Student: A tyrosine in a loop near the C-terminus sits amid the site on our target, the bacterial tRNA1(Val) (adenine(37)-N6)-methyltransferase.

The target reads: MDHENEMIKTDETVDAFFDDRIRIIQKKSGYRFSVDSMLLSHFVEVKEGSRVADLGSGSGVISIILAHRFASSRIEGVEIQEDLADMAGRSVRLNDYQDRVRINHCDVKRVKKIFETKSMDAVVFNPPYRKLDSGQINPDHERAVARHEVKGALTDFLAAASYLLKDWGTASIIYPATRGAGLIYHMRKNNIEPKKVRMVHSKMSSRAEFILVEGVKGGGEELFVMPPLFIYEEDGEYSDEMKALFKDISRPR

The starting 88-residue minibinder reads: MKSVKYSKEYILKDGLKVVVTAVADMGLASVLLFDANNPSNIMYEEFFSARNMLESLKDKPDEVTEEQYEYLLDVLKKFTKEYGKELQ

In silico complex, binder last:
């Protein structure tokens, strides 16, 4: 309680998730929680002792969940926005992960200034593809510009991933299902071969909302299509798999 | 132990439904607005911090009409009034 109050600013709050396992500092205003980051964090698989880059780490939620899930992992977050990087760094300390997680205030286009090539076992990212959720003023005004920047952001993120990954290292990505063909195309253009894909639907009867892809740098062909994930049952209750996802993230480790 | 879950369905005119689900132990809540007569037609879905649902929707999302937004707010106010202490 007192520790949390000393770590937050007057325009911030601490939100606790997953049976108080994960605590995140966020602005009191603006959008709070991204389901796609939670989905990605659960989808990722890394070996013990892996060095993992979280590109566009935002609030730090992916980095913190990965540190929780993979006790020997070392996580490097990369975030271009100074305020977000600062909040994420404080969230890392709030969760006592400062020994294994570091948030770097850096543009993904400039990762070679702070990291050597082939220095990461895995890269994970949720590239920007929708309106801003950082609480920036007038996000709707920027919508057309954001759509154009989203295309450039994906290629910048993939170039950074290709630079950072060791040969046979993995990239794990969540993206809008409607842009899935473009994601796969640009992954292959960056020598990251898609190996595993999972579609995410709100309900069995609805179209896919997200695509989750794991790719391998320097990998050969053959794509495995996983059974889809449904967030809800048809009546709007959470699916059994979503409930299992919540419990898995909340497990003590 | 079992997760503490609060879920409630709110039935609207013309076959529209809102389902609000909160899992207190997980700190998460979600809202789903859909057409019960055409369930594949999901008009709005969103996840929130369980304690910040109303504040998260203080501005209308682009995906919904003004009428739908007013209804979402009314539903979330009712849900928060009924279960808000358990979600804090």
């Amino acid at each position: 309680m007192d520790h949390e109050n000393e770590m937050i600013k007057t325009d911030e709050t601490v939100d606790a998730f997953f049976d108080d396992r994960i605590r995140i500092i966020q602005k009191k205003s603006g959008y709070r929680f991204s389901v796609d980051s939670m989905l990605l964090s659960h989808f990722v698989e890394v070996k013990e002792g892996s060095r993992v880059a979280d590109l566009g780490s935002g609030s730090g939620v992916i980095s913190i969940i990965l540190a929780h899930r993979f006790a020997s992992s070392r996580i490097e977050g990369v975030e271009i926005q100074e305020d977000l990087a600062d909040m994420a760094g404080r969230s890392v300390r709030l969760n006592d992960y400062q020994d294994r997680v570091r948030i770097n205030h850096c543009d993904v286009k400039r990762v070679k200034k702070i990291f050597e090539t082939k220095s990461m076992d895995a890269v994970v990212f949720n590239p920007p593809y929708r309106k801003l959720d950082s609480g920036q003023i007038n996000p709707d005004h920027e919508r057309a510009v954001a759509r154009h920047e989203v295309k450039g952001a994906l290629t910048d993120f993939l170039a950074a991933a290709s630079y950072l990954l060791k040969d046979w290292g993995t990239a794990s990505i969540i993206y809008p299902a409607t842009r899935g063909a473009g994601l796969i195309y640009h992954m292959r253009k960056n020598n990251i071969e898609p190996k595993k894909v999972r579609m995410v639907h709100s309900k069995m009867s609805s179209r896919a909302e997200f695509i989750l892809v794991e790719g391998v740098k320097g990998g050969g062909e053959e794509l495995f299509v996983m059974p889809p994930l449904f967030i809800y049952e048809e009546d709007g209750e959470y699916s059994d798999e979503m409930k299992a996802l919540f419990k898995d993230i909340s497990r003590p480790r | 132990m079992k997760s503490v879950k609060y879920s409630k369905e709110y039935i609207l005119k013309d076959g529209l439904k809102v389902v609000v689900t909160a899992v207190a132990d997980m700190g998460l809540a979600s809202v789903l607005l859909f057409d019960a007569n055409n369930p594949s037609n999901i008009m709005y879905e969103e996840f929130f911090s369980a304690r910040n649902m109303l504040e998260s929707l203080k501005d209308k999302p682009d995906e919904v009409t003004e009428e739908q937004y007013e209804y979402l707010l009314d539903v979330l106010k009712k849900f928060t009034k009924e279960y808000g202490k358990e979600l804090q």

Tutor: That tyrosine is the target's Y238. Every structure and outcome we discuss is computed, and none rests on a binding measurement.

Student: The first round makes the binder substitution F47→A. What happens?

Tutor: It is expected to hurt badly. From the binder's fourth strand, F47 rests against target V35, I231 and Y238. Alanine probably leaves that hydrophobic patch uncovered, and no reliable complex is predicted.

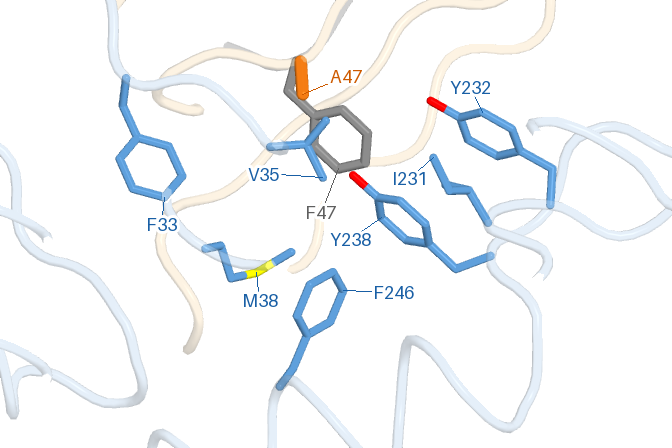
Binder F47→A near target V35, I231 and Y238, with the old side chain gray, the new one orange and target residues blue. In every panel, a dashed line is a polar contact in that particular model; only those that persist from model to model count as bonds in the text.

Student: What about M26→W with P39→H?

Tutor: This pair of loop substitutions should hurt. Tryptophan keeps methionine's backbone hydrogen bond to target F18, but its packing shifts from F18, F246 and S250 to Y238, K243 and F246. Binder position 39 only grazes the target either way. Neither substitution can be blamed alone.

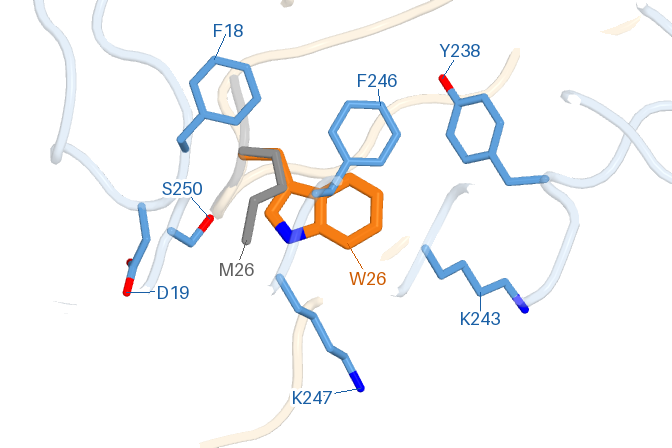
Binder M26→W near target F18, Y238, K243 and F246.

Student: And L32→I, on the third strand?

Tutor: No real change is expected. Both of these similarly sized hydrophobic side chains lie against target Y232. The starting design remains the current lead.

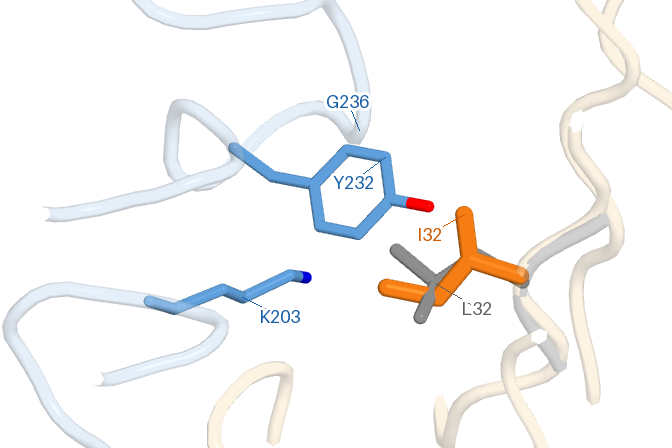
Binder L32→I near target K203, Y232 and G236.

Student: How do L28→Y and R51→F fare together?

Tutor: They are expected to hurt greatly. Binder L28 nestles among target F17, F18, F33 and F246, while binder R51 forms a salt bridge with target D15 and a hydrogen bond to V14's backbone. The variant has no dependable placement. Burying a hydroxyl or losing arginine's polar contacts could each be responsible.

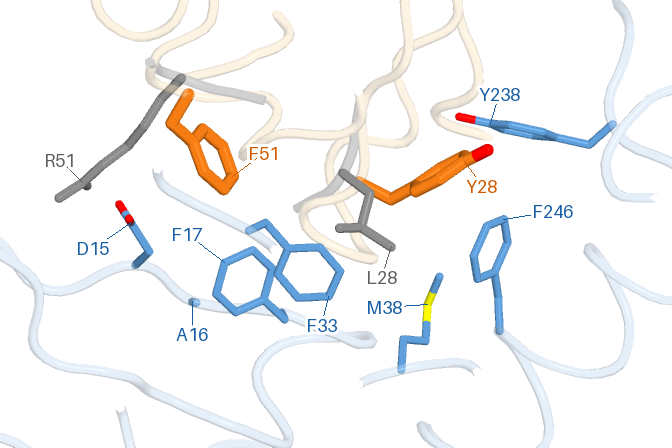
Binder L28→Y and R51→F, laid onto the earlier pose, near target D15, F17, F33 and F246.

Student: Next is D25→E, on the second strand.

Tutor: That is predicted to hurt. The backbone hydrogen bond to target D19 survives, the close approach of their negative charges disappears, and binder S56 gains a backbone hydrogen bond to target R32. These contacts don't explain the setback.

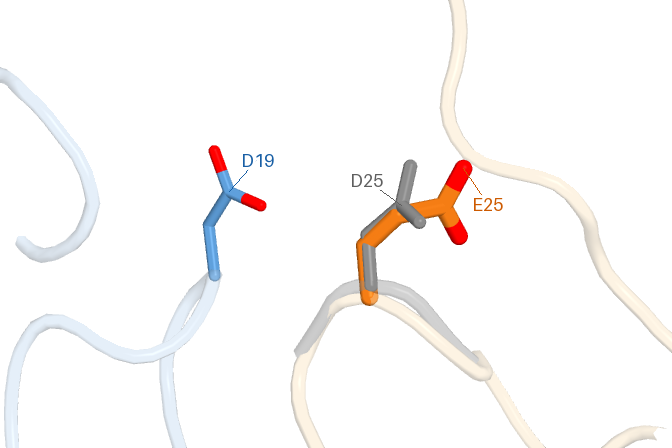
Binder D25→E beside target D19.

Student: What does F47→L do?

Tutor: It should hurt severely. Phenylalanine's packing on target V35, I231 and Y238 gives way to an uncertain pose. Leucine is hydrophobic too, so size or shape apparently matters here.

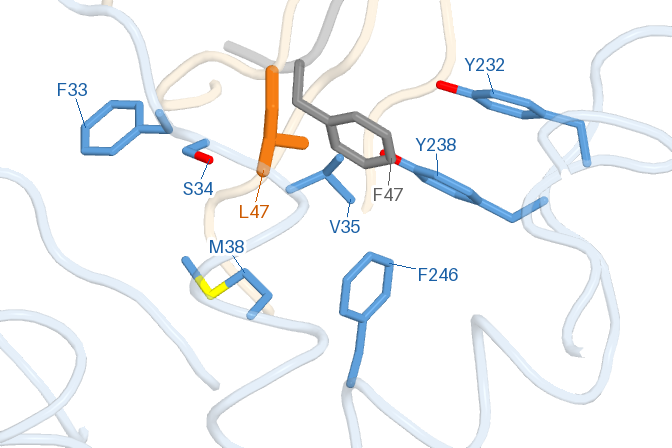
Binder F47→L near target F33, V35 and Y238.

Student: And F34→W, on the third strand?

Tutor: This one is expected to help, and it becomes the current lead. Phenylalanine only brushes target K203, E234 and D235, whereas tryptophan settles against D235. Its larger ring probably reaches that loop more easily.

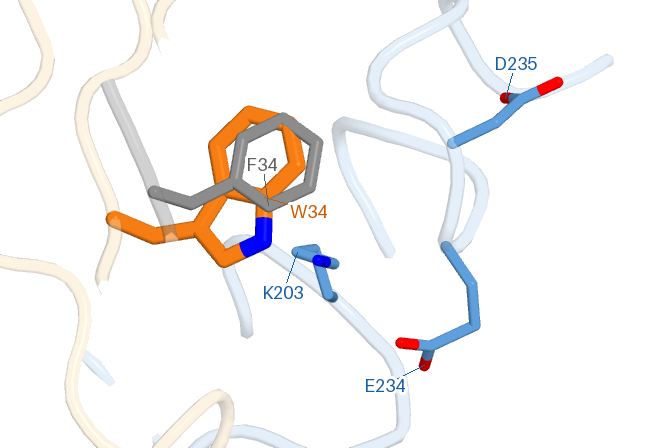
Binder F34→W near target K203, E234 and D235.

Student: With W34 in the binder, what about F47→M?

Tutor: Expect it to hurt. In the current lead, F47 touches target V35, I231, Y238 and F246 and makes a backbone hydrogen bond with F33. Methionine touches F33, V35, M38 and Y238 but loses that bond. Despite added packing by binder S30 and L32, a flexible chain seems an incomplete replacement for the ring.

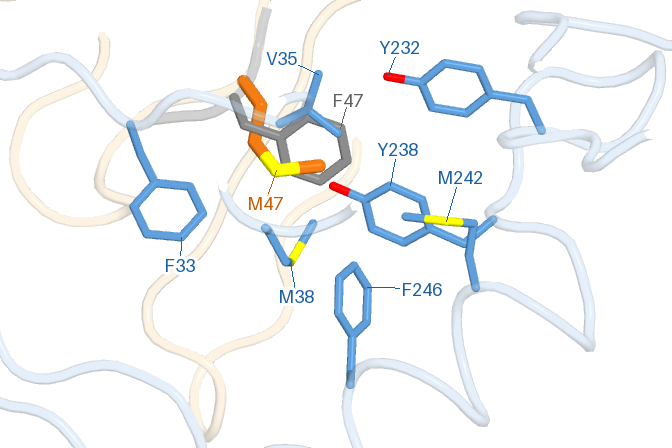
Binder F47→M near target F33, V35, M38 and Y238.

Student: The next round pairs V31→T with I42→E.

Tutor: Together they are predicted to hurt sharply. Binder V31 hardly reaches target Y232, while binder I42, in a loop, lies against target S202, K203 and S206. Afterwards, no convincing pose emerges. Both substitutions make a hydrophobic position polar, which might disturb the fold or the interface.

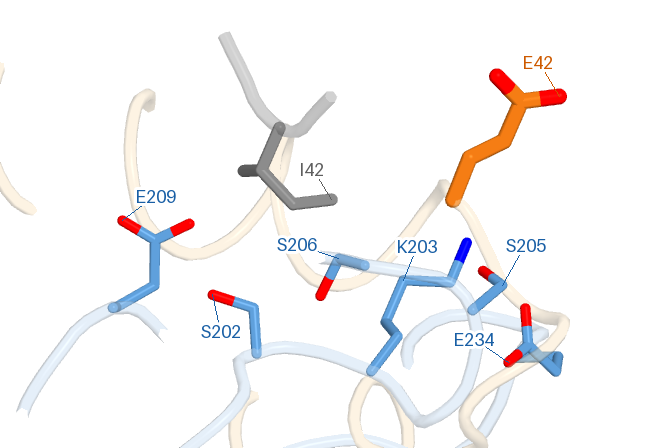
Binder I42→E, laid onto the earlier pose, near target S202, K203 and S206.

Student: What about D25→F with L32→I?

Tutor: They should help, and both enter the current lead. Binder position 25 trades its backbone hydrogen bond with target D19 for packing on Y238, K243, F246 and K247, whose rings and long lysine stems suit phenylalanine. Binder position 32 still meets target Y232. Other contacts shift too, with binder K5 moving its salt bridge from target E237 to D235. Since L32→I alone is neutral earlier, F25 is the likelier contributor.

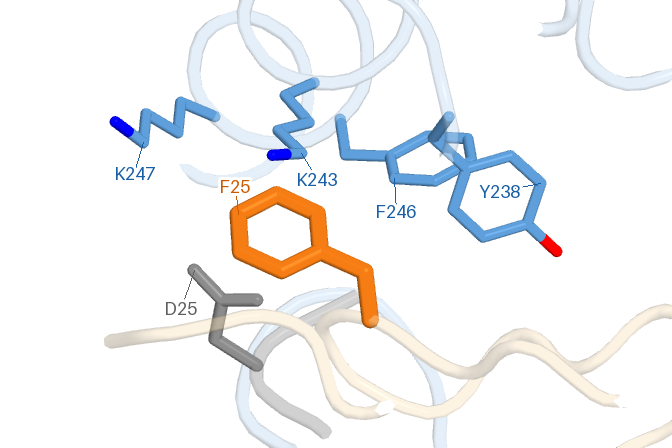
Binder D25→F, with the old binder laid onto the new pose, near target Y238, K243, F246 and K247.

Student: And L28→F, on the third strand?

Tutor: It is expected to help, and is carried forward. Leucine at this stage touches target F33 and F246; phenylalanine keeps both and adds F17, F18 and M38, apparently filling the aromatic pocket better. The earlier tyrosine comes paired with R51→F, so we cannot single out its hydroxyl.

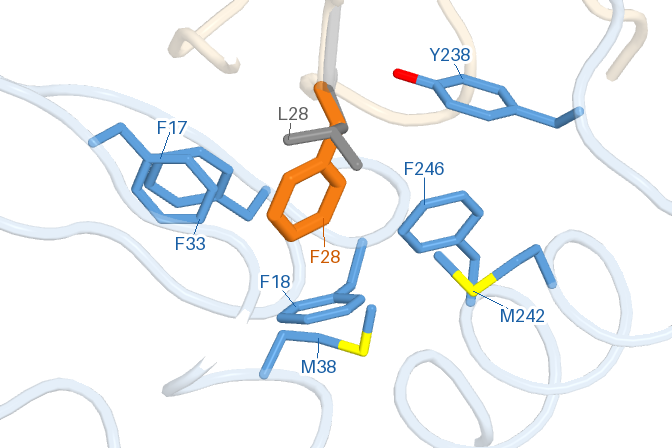
Binder L28→F among target F17, F18, F33, M38 and F246.

Student: How about I32→Y with E45→P?

Tutor: The prediction is that they hurt a great deal. Tyrosine stays against target Y232 and swaps packing on G236 for a hydrogen bond to its backbone. Proline loses glutamate's hydrogen bond to target S202, and binder W34 loses its packing on target D235. Proline may distort the fourth strand, though its effect isn't isolated.

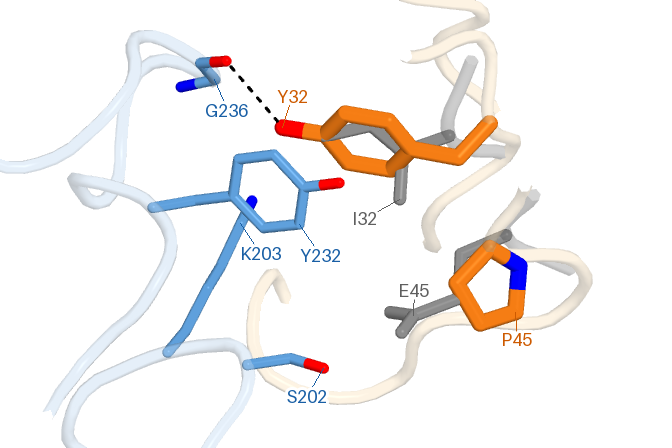
Binder I32→Y and E45→P near target S202, Y232 and G236.

Student: What follows from F25→E?

Tutor: It is expected to hurt. Glutamate still touches target Y238 and F246 but loses K243 and K247, despite their opposite charge. This suggests the patch rewards a broad nonpolar surface more than a charge partner.

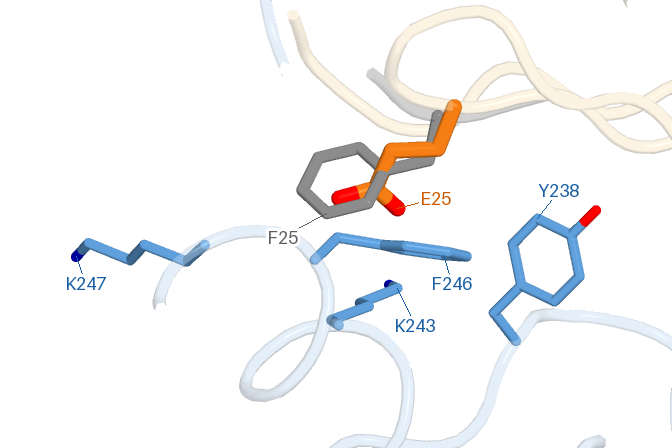
Binder F25→E near target Y238, K243, F246 and K247.

Student: And G27→A with I42→V, both in loops?

Tutor: They should hurt heavily. Binder G27 skims target A16 and F17, and binder I42 leans on target K203; the variant cannot be placed with confidence. Glycine may permit a turn that alanine resists, or valine may be too short.

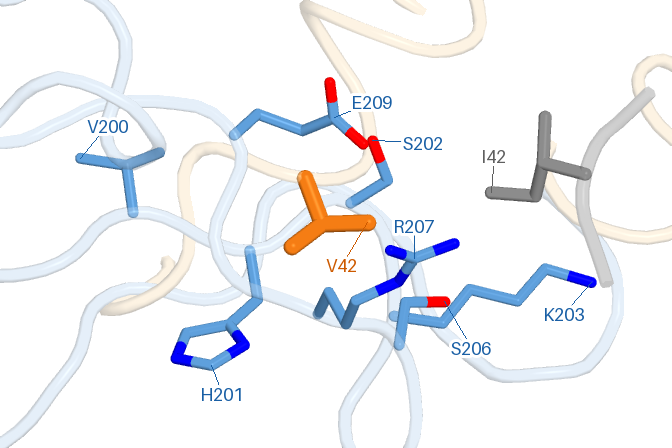
Binder I42→V, laid onto the earlier pose, near target S202, K203 and S206.

Student: Which design comes out best overall?

Tutor: The one carrying D25→F, L28→F, L32→I and F34→W. It is predicted to be far better than the start, with a confidently modelled interface.

Its sequence is: MKSVKYSKEYILKDGLKVVVTAVAFMGFASVILWDANNPSNIMYEEFFSARNMLESLKDKPDEVTEEQYEYLLDVLKKFTKEYGKELQ

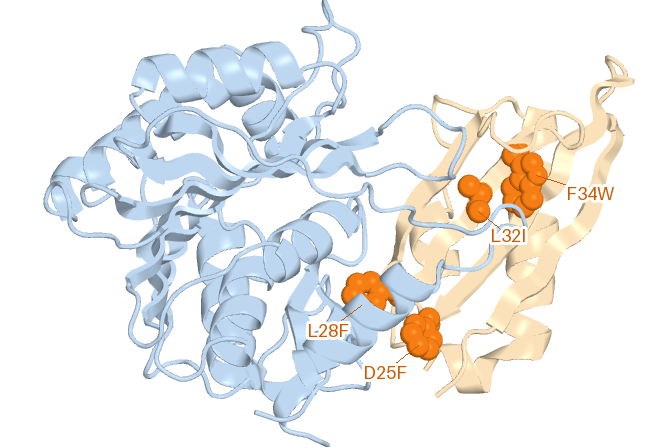
The final complex, with the target pale blue, the binder pale orange and side chains that differ from the start as orange spheres.

Student: So what does this target want from a binder?

Tutor: The predictions favor aromatic rings on its hydrophobic surface: binder F47 against target F33, V35 and I231, binder F28 in the phenylalanine-rich pocket, and binder F25 against target Y238 and the helix bearing F246. Along the target loop from Y232 to G236, they favor tryptophan at binder position 34 and accept leucine or isoleucine at 32. The best design also keeps hydrogen bonds from binder S30 to target Y238, binder E45 to target S202, and binder S49 and N52 to target D15.

In the binder, they disfavor alanine, leucine or methionine at 47 and acidic residues at 25. Replacing M26, G27, I42, E45 or R51 also looks risky, though that evidence comes only from paired substitutions.